Scientist: The target is the bacterial ferric uptake regulation protein, which controls genes in response to iron. The site spans helices, strands and nearby loops, and the binder is a helical minibinder of 64 residues.

The target sequence is: MKAKVSHDDRSSGHAHAQTPNLEHFRTVLHEHMLKRGLRTTDQRKLIVETFFHSPNHVSIEELLAEVRRQDPKVGYATVYRTLKLLTECGVAFERKFGDGLTRYELADEESHHDHLICVDCNKIIEFEEPKIEELQERVAARYGFVLKSHKHEMYGTCSECQAKARGSIRRTGN

The starting binder is: MLSDEEIRRRARDLARRHIATARGREFLLRLIEALAARGRDPEAARFLEALKEAMDREYDRIFQ

Computed backbone of the complex, before any changes:
Amino acid sequence: MKAKVSHDDRSSGHAHAQTPNLEHFRTVLHEHMLKRGLRTTDQRKLIVETFFHSPNHVSIEELLAEVRRQDPKVGYATVYRTLKLLTECGVAFERKFGDGLTRYELADEESHHDHLICVDCNKIIEFEEPKIEELQERVAARYGFVLKSHKHEMYGTCSECQAKARGSIRRTGN
Amino acid sequence: MLSDEEIRRRARDLARRHIATARGREFLLRLIEALAARGRDPEAARFLEALKEAMDREYDRIFQ
Repeated sequence: MKAKVSHDDRSSGHAHAQTPNLEHFRTVLHEHMLKRGLRTTDQRKLIVETFFHSPNHVSIEELLAEVRRQDPKVGYATVYRTLKLLTECGVAFERKFGDGLTRYELADEESHHDHLICVDCNKIIEFEEPKIEELQERVAARYGFVLKSHKHEMYGTCSECQAKARGSIRRTGN
Repeated sequence: MLSDEEIRRRARDLARRHIATARGREFLLRLIEALAARGRDPEAARFLEALKEAMDREYDRIFQ
């Protein structure tokens, strides 16, 4: 049984549909590849464009599955090495969440998002709440700290998994 | 110097041991990076290609 690792469309800001600088990212990647003496292949182009249109926090496995819808011959290692190039040139960020699993997201210089993570289905919802940020600053100041950074991840059960546990006692017949 | 068959066998064994978990896949990927960094070592290059192939094969065997 394959669990869907979800980056559900239900959250605000989860898609890169309004990212203003994709052409800039393509330029940065191109320049990086020239410095490394690397050529752009059709497979690498497909992986990059698929990643640019992926939700945040995509895993190698999720990206591979989506890329393979267009080119089934793309391999696991090729996807990884392409994400590595993107990370090296600053177009992507590699993030490890509390479970230690690695996910990738497009670099967004103006956005800082906190995360809600479903422990049952691995759905990740990005959010920004200015009042939480304000409270974090006030707590730090109360104890004499000047905050430099924070990591805010909340783990729980999403509404879909709650409903599944509560009411749908139908055993799988399969 | 290891034969190509022995290199492929070792790559397959590594992939089979580690491919099933995300942490295992991350370990294999770090090994790929270490082998790639040795760019001019012919045996490292042979291992690198064998490991890429083994990972793809074992990933598909388990996860389709």

Colleague: All structures and outcomes here are computed rather than measured, so they may be mistaken.

Scientist: What does Glu26Gly do in the binder's second helix?

Colleague: It is predicted to impair binding. Glu26 hydrogen-bonds to both the backbone and the side chain of target Thr102. Glycine has no side chain to do this and may also loosen the helix, but the mutant cannot be placed reliably on the target, so its contacts are unknown. The starting design remains the running best.

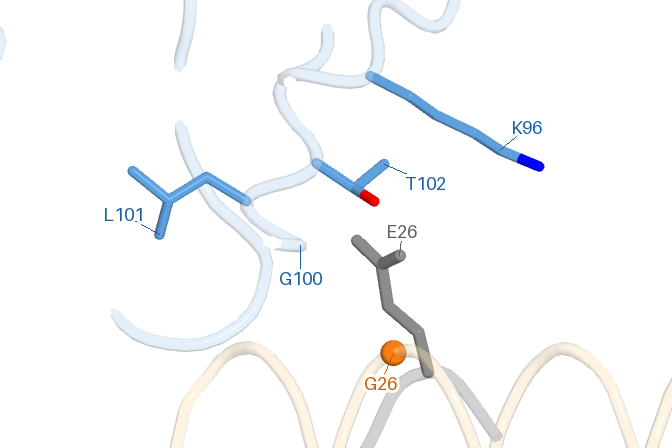
Glu26Gly near target Lys96, Gly100, Leu101 and Thr102, with the old side chain gray, the new residue orange and target residues blue. In every panel, a dashed line is a polar contact in that particular model; the description keeps to bonds found in a majority of the models.

Scientist: How about Lys52Tyr, in the third helix?

Colleague: The calculation strongly favors it, and it becomes the running best. Lys52 rests against target Ala77 but holds its positive charge near target Arg81. Tyrosine keeps the Ala77 contact and also lies against the target's Tyr80 and Arg81. The gain probably combines relief of charge repulsion with a ring that suits this surface.

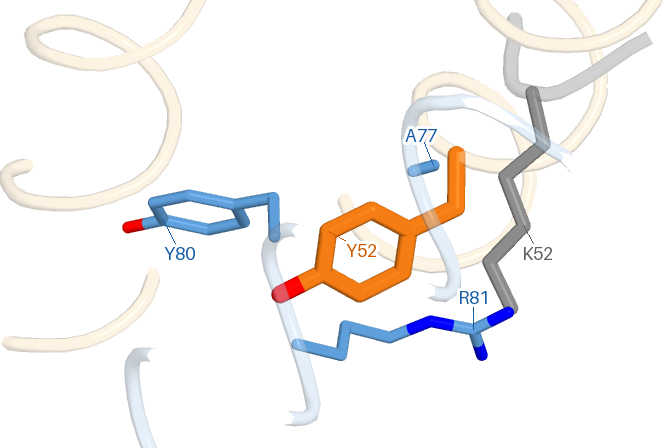
Lys52Tyr beside target Ala77, Tyr80 and Arg81.

Scientist: With Tyr52 in place, what comes of Ile19Phe, in a binder loop?

Colleague: That edit is expected to enhance affinity, so it is carried forward too. Ile19 has no lasting contact with the target, whereas phenylalanine reaches target Tyr76, plausibly adding useful packing between aromatic rings. Binder Tyr59 also gains a contact with target Arg68.

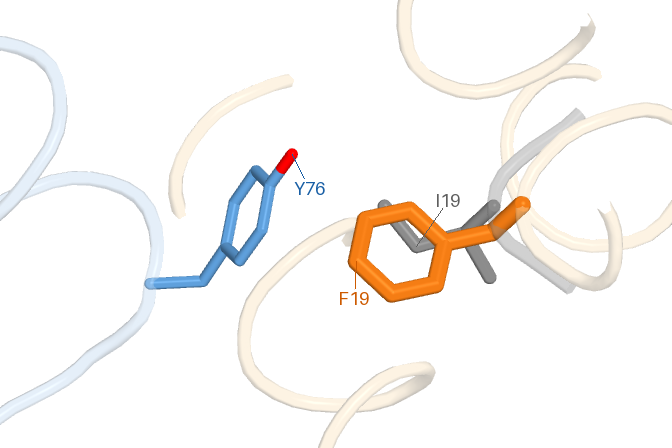
Ile19Phe with target Tyr76.

Scientist: What happens with Tyr59Asp, in the third helix?

Colleague: This mutant is expected to be a weaker binder than the running best. Tyr59 lies against target Leu64, Arg68 and Tyr76. Aspartate instead forms a salt bridge with Arg68 and a hydrogen bond to the Tyr76 backbone. Meanwhile, binder Asp56 loses its contacts with target Gly75 and Tyr76, and binder Ala22 leaves target Leu101. The new polar bonds apparently cannot repay these losses.

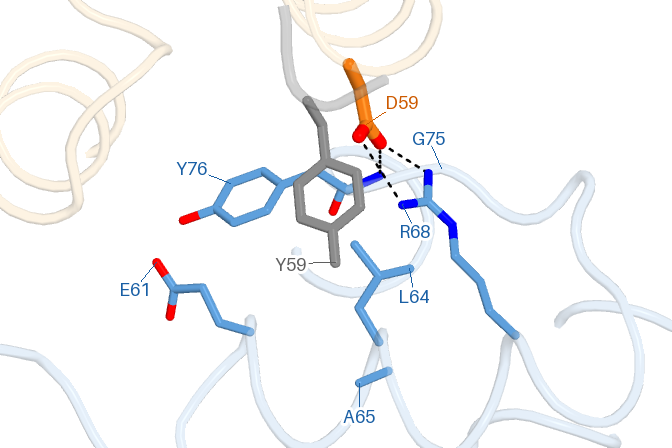
Tyr59Asp among target residues including Leu64, Arg68, Gly75 and Tyr76.

Scientist: And Glu33Trp, in the second helix?

Colleague: It is disfavored by the calculation and set aside. Glu33 hydrogen-bonds to target Tyr80 and forms a salt bridge with target Lys84, although it sits near the target's negative Glu94. Tryptophan only leans against Lys84, which seems a poor exchange for the polar contacts.

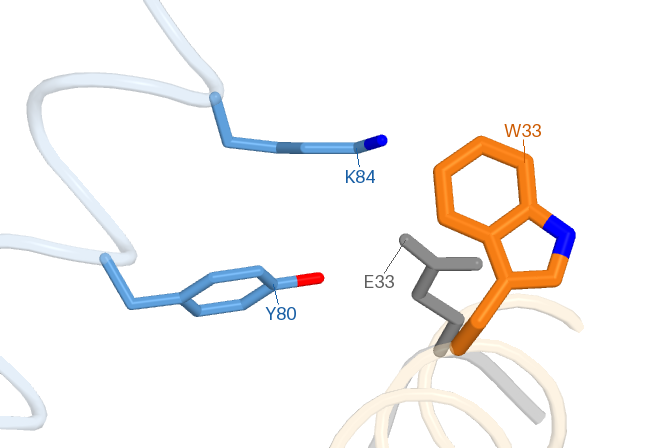
Glu33Trp next to target Tyr80 and Lys84.

Scientist: Back in the loop, how does Phe19Asp fare?

Colleague: By the model, it is much less likely to bind, so Phe19 stays. The ring's contact with target Tyr76 disappears, and aspartate finds no steady partner. Binder Tyr59 also shifts from target Arg68 to Glu61. Lost packing may contribute, but the size of the drop suggests that a short, negative side chain is itself unwelcome here.

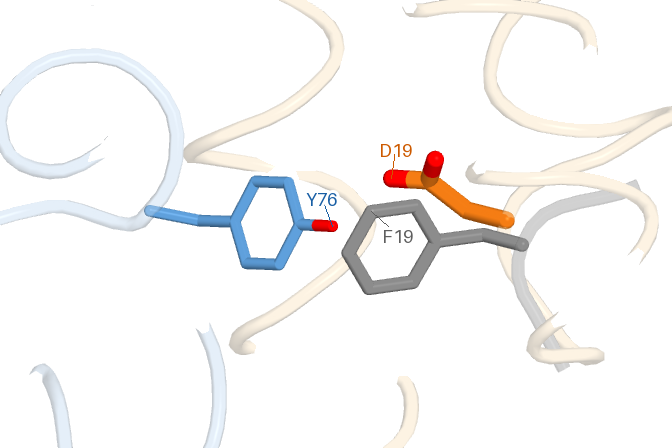
Phe19Asp shown with target Tyr76.

Scientist: What about Ala22Pro, early in the second helix?

Colleague: Predicted binding is about the same, and the running best keeps alanine. Both residues touch target Leu101. Proline often disrupts helices but is better tolerated near their start, which may be why it makes so little difference here.

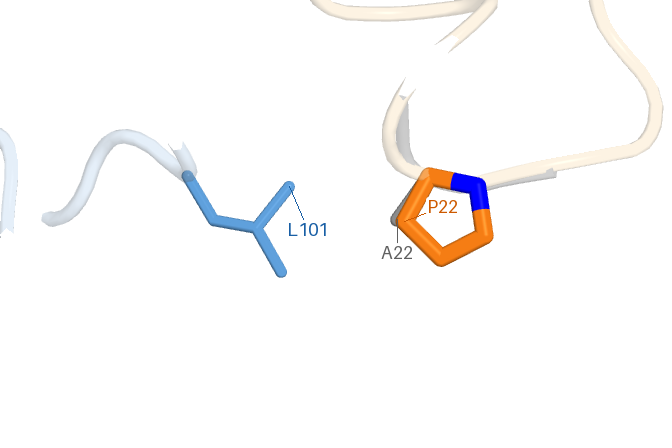
Ala22Pro beside target Leu101.

Scientist: Arg25Asp reverses a charge on that helix. What follows?

Colleague: It is expected to reduce affinity and is not kept. Arg25 lies against target Glu61 and Tyr76 and forms a salt bridge with Glu61. Aspartate makes no stable contact, as one might expect of a shorter residue with the same charge as Glu61. The losses extend to its neighbors: binder Ala22 and Glu26 leave target Leu101, and Glu26 loses its bond to the backbone of target Thr102.

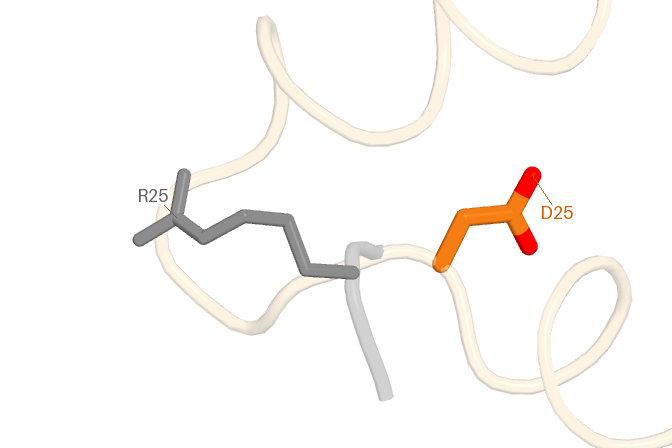
Arg25Asp with the old binder laid onto the new pose, and no target residue close enough to draw.

Scientist: Glu33Asp keeps the charge and shortens the side chain. How does it do?

Colleague: The calculation strongly disfavors it. Yet aspartate retains the hydrogen bond to target Tyr80 and the salt bridge with target Lys84, and it is no longer close to target Glu94. The contacts do not explain this result. Aspartate's lower tendency to form helices is one possible factor.

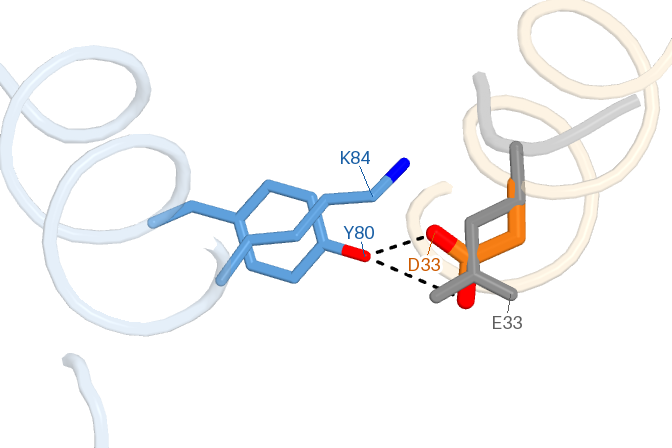
Glu33Asp with target Tyr80 and Lys84.

Scientist: And the same substitution earlier in the helix, Glu26Asp?

Colleague: That mutant is expected to be a weaker binder, so Glu26 stays. In the running best, glutamate nestles against target Leu101 and Thr102 and hydrogen-bonds to the threonine's backbone and side chain. Aspartate exchanges all of that for a salt bridge with target Lys96. Glutamate's extra methylene seems to supply the reach needed for Thr102.

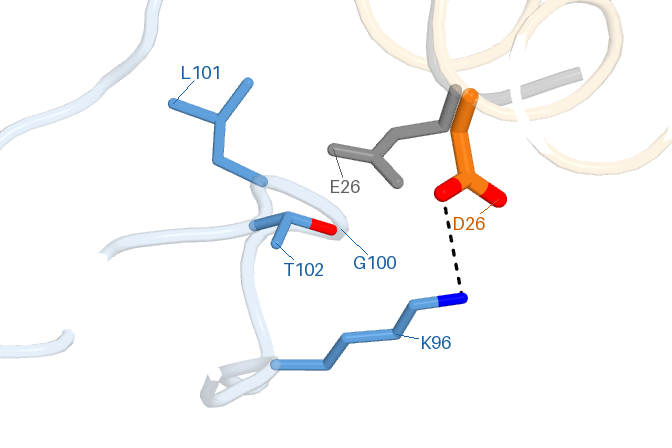
Glu26Asp near target Lys96, Gly100, Leu101 and Thr102.

Scientist: What is the prediction for Glu33Leu?

Colleague: It is predicted to impair binding severely. Leucine touches target Lys84 but can form neither glutamate's salt bridge with it nor the hydrogen bond to target Tyr80. Since tryptophan and aspartate also fall short, this position appears to need glutamate's charge and length together.

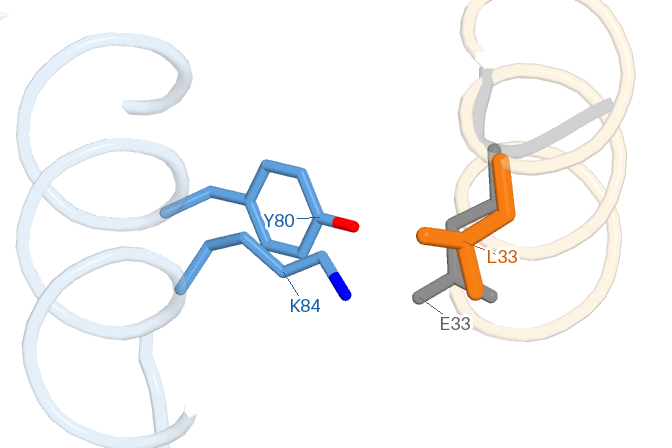
Glu33Leu alongside target Tyr80 and Lys84.

Scientist: How does a larger ring, Tyr52Trp, compare?

Colleague: It is expected to reduce affinity sharply, and tyrosine is retained. In this running best, Tyr52 contacts target Ala77 and Arg81. Tryptophan keeps Ala77 but leaves Arg81 for target Tyr76 and Tyr80, while binder Arg25 loses Tyr76 and binder Ile32 loses Tyr80. The bulkier ring may be displacing other binder residues from those tyrosines.

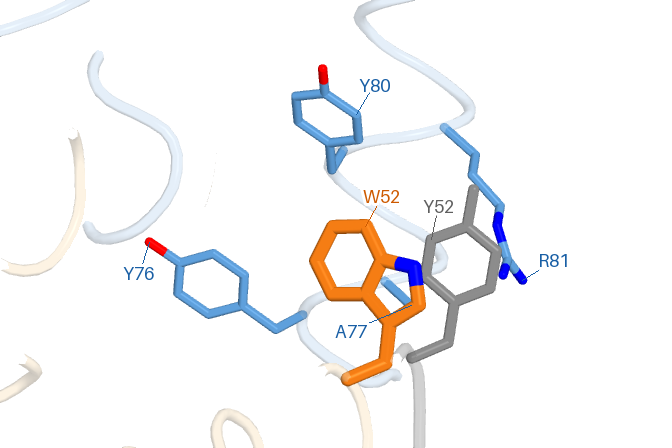
Tyr52Trp among target Tyr76, Ala77, Tyr80 and Arg81.

Scientist: What does Asp60Trp do, toward the end of the third helix?

Colleague: The model makes this mutant far less likely to bind. Asp60 forms a salt bridge with target Arg68, whereas tryptophan merely grazes the target's Arg68 and Pro72. It probably gives up a useful charge pair while leaving a large hydrophobic ring mostly exposed.

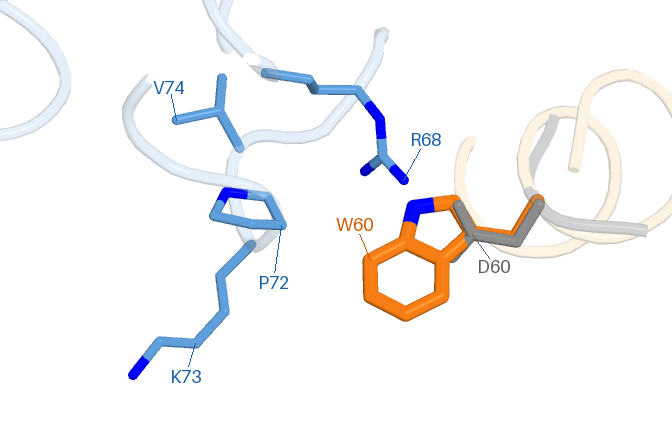
Asp60Trp near target Arg68, Pro72, Lys73 and Val74.

Scientist: And a positive charge in the loop, Phe19Lys?

Colleague: Expected affinity is essentially unchanged, and the running best keeps Phe19. Lysine loses the ring's contact with target Tyr76 and has no steady partner. Elsewhere, binder Leu29 gains Tyr76 and binder Asp56 gains target Ala77 and Thr78, while binder Tyr59 loses target Leu64 and Arg68. These shifts may balance out. Losing the ring therefore cannot by itself explain the aspartate result at this position.

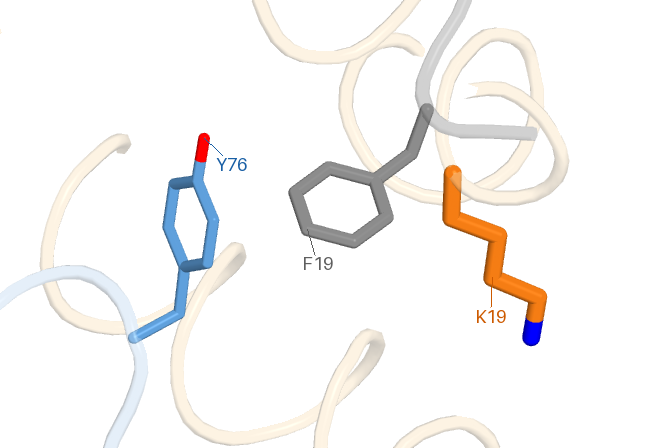
Phe19Lys with target Tyr76.

Scientist: What comes of Ile32Val, in the second helix?

Colleague: It is predicted to improve binding, and it joins Tyr52 and Phe19 in the running best. Isoleucine and valine both sit against target Tyr80, so the contacts offer no explanation. The smaller side chain might fit more comfortably beside that ring, but this is a guess.

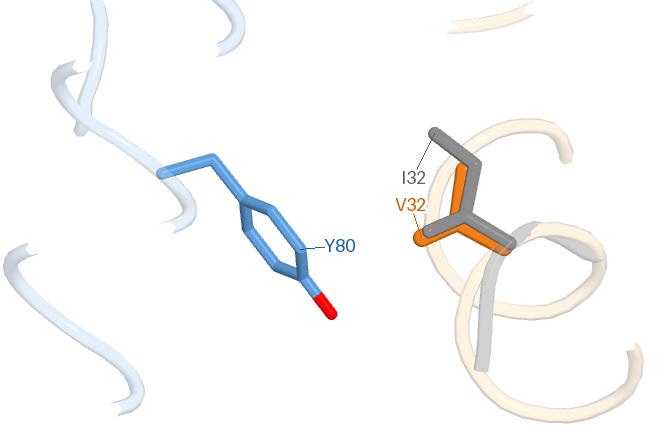
Ile32Val next to target Tyr80.

Scientist: On that background, how does Tyr52Leu fare?

Colleague: The calculation disfavors it. Tyr52 here touches target Ala77, Tyr80 and Arg81, and leucine keeps only Ala77. Gains elsewhere, including a salt bridge from binder Glu49 to target Arg81, apparently do not compensate. This suggests that tyrosine contributes through its broad contact, beyond simply lacking lysine's charge.

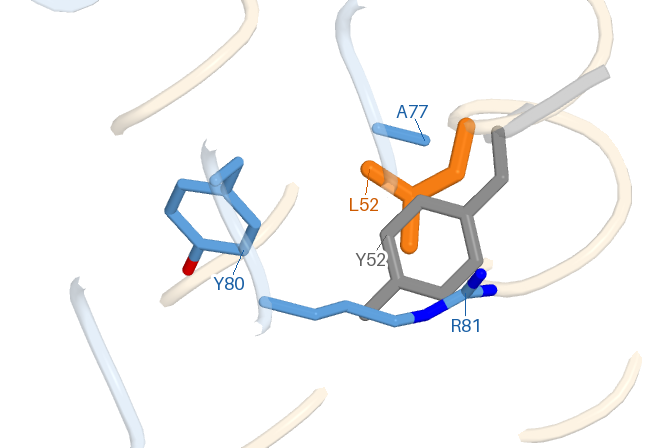
Tyr52Leu beside target Ala77, Tyr80 and Arg81.

Scientist: What about Tyr52Trp now that the binder has Val32?

Colleague: Again it is expected to be a much weaker binder. Tryptophan contacts target Tyr76, Ala77 and Tyr80 but gives up tyrosine's contact with Arg81. Binder Arg25 loses Tyr76, and Val32 loses Tyr80 just as isoleucine does. Trimming that neighbor does not seem to make room for the larger ring.

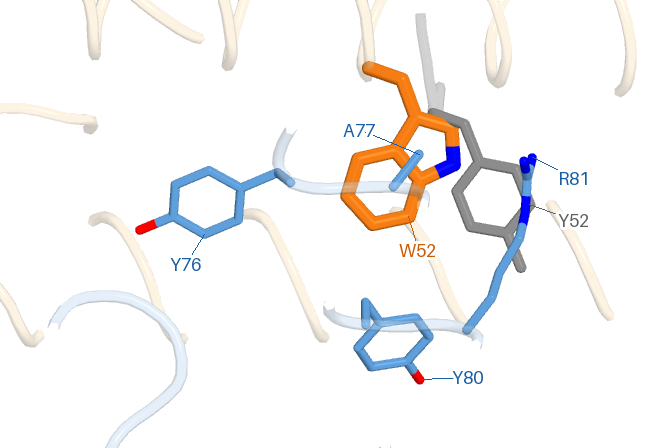
Tyr52Trp with target Tyr76, Ala77, Tyr80 and Arg81.

Scientist: And Ala22Ile?

Colleague: It is predicted to impair binding, so alanine stays. Isoleucine still touches target Leu101, but binder Glu26 loses its own contact there and gains a salt bridge with target Lys96. Binder Tyr52 also loses target Tyr80. Since proline is tolerated, the trouble may be isoleucine's branched bulk nudging the interface.

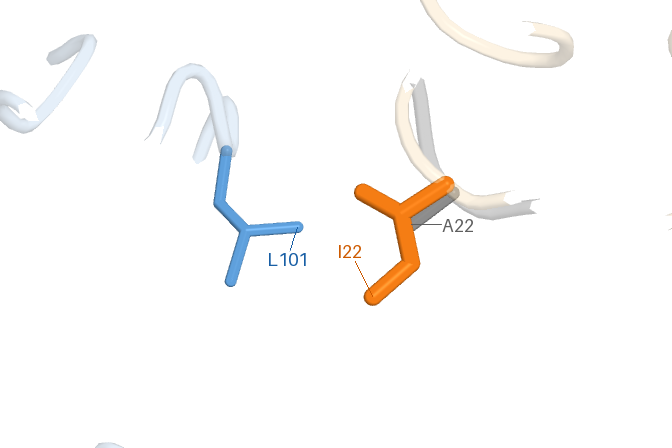
Ala22Ile alongside target Leu101.

Scientist: Which design is best overall?

Colleague: The one carrying Ile19Phe + Ile32Val + Lys52Tyr. The calculation favors it strongly over the start, and its interface is predicted with confidence.

Its sequence is: MLSDEEIRRRARDLARRHFATARGREFLLRLVEALAARGRDPEAARFLEALYEAMDREYDRIFQ

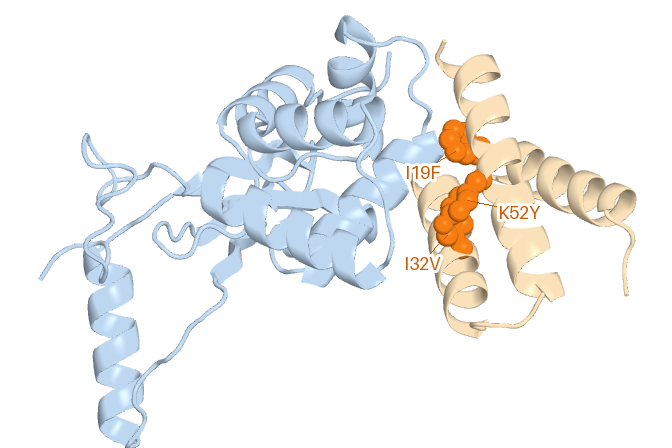
The whole final complex, with the target pale blue, the binder pale orange and the side chains that differ from the start as orange spheres.

Scientist: So what does this target want from a binder?

Colleague: The predictions favor well-sized packing around target Tyr76 and Tyr80. On the binder, that means tyrosine at 52 to cover target Ala77, Tyr80 and Arg81, tyrosine at 59 across target Leu64, Arg68 and Tyr76, and valine rather than isoleucine at 32. Phenylalanine suits position 19, though lysine does about as well, and position 22 prefers a compact alanine or proline against target Leu101.

Around that packing, they favor polar side chains of matching charge and reach: binder Arg25 for target Glu61, binder Glu26 for target Thr102, binder Glu33 for target Lys84 and binder Asp60 for target Arg68. They argue against lysine, leucine or tryptophan at 52, aspartate at 19, 25 or 59, isoleucine at 22, and hydrophobic replacements at 33 or 60. They also disfavor shortening Glu26 or Glu33, even when the charge is kept.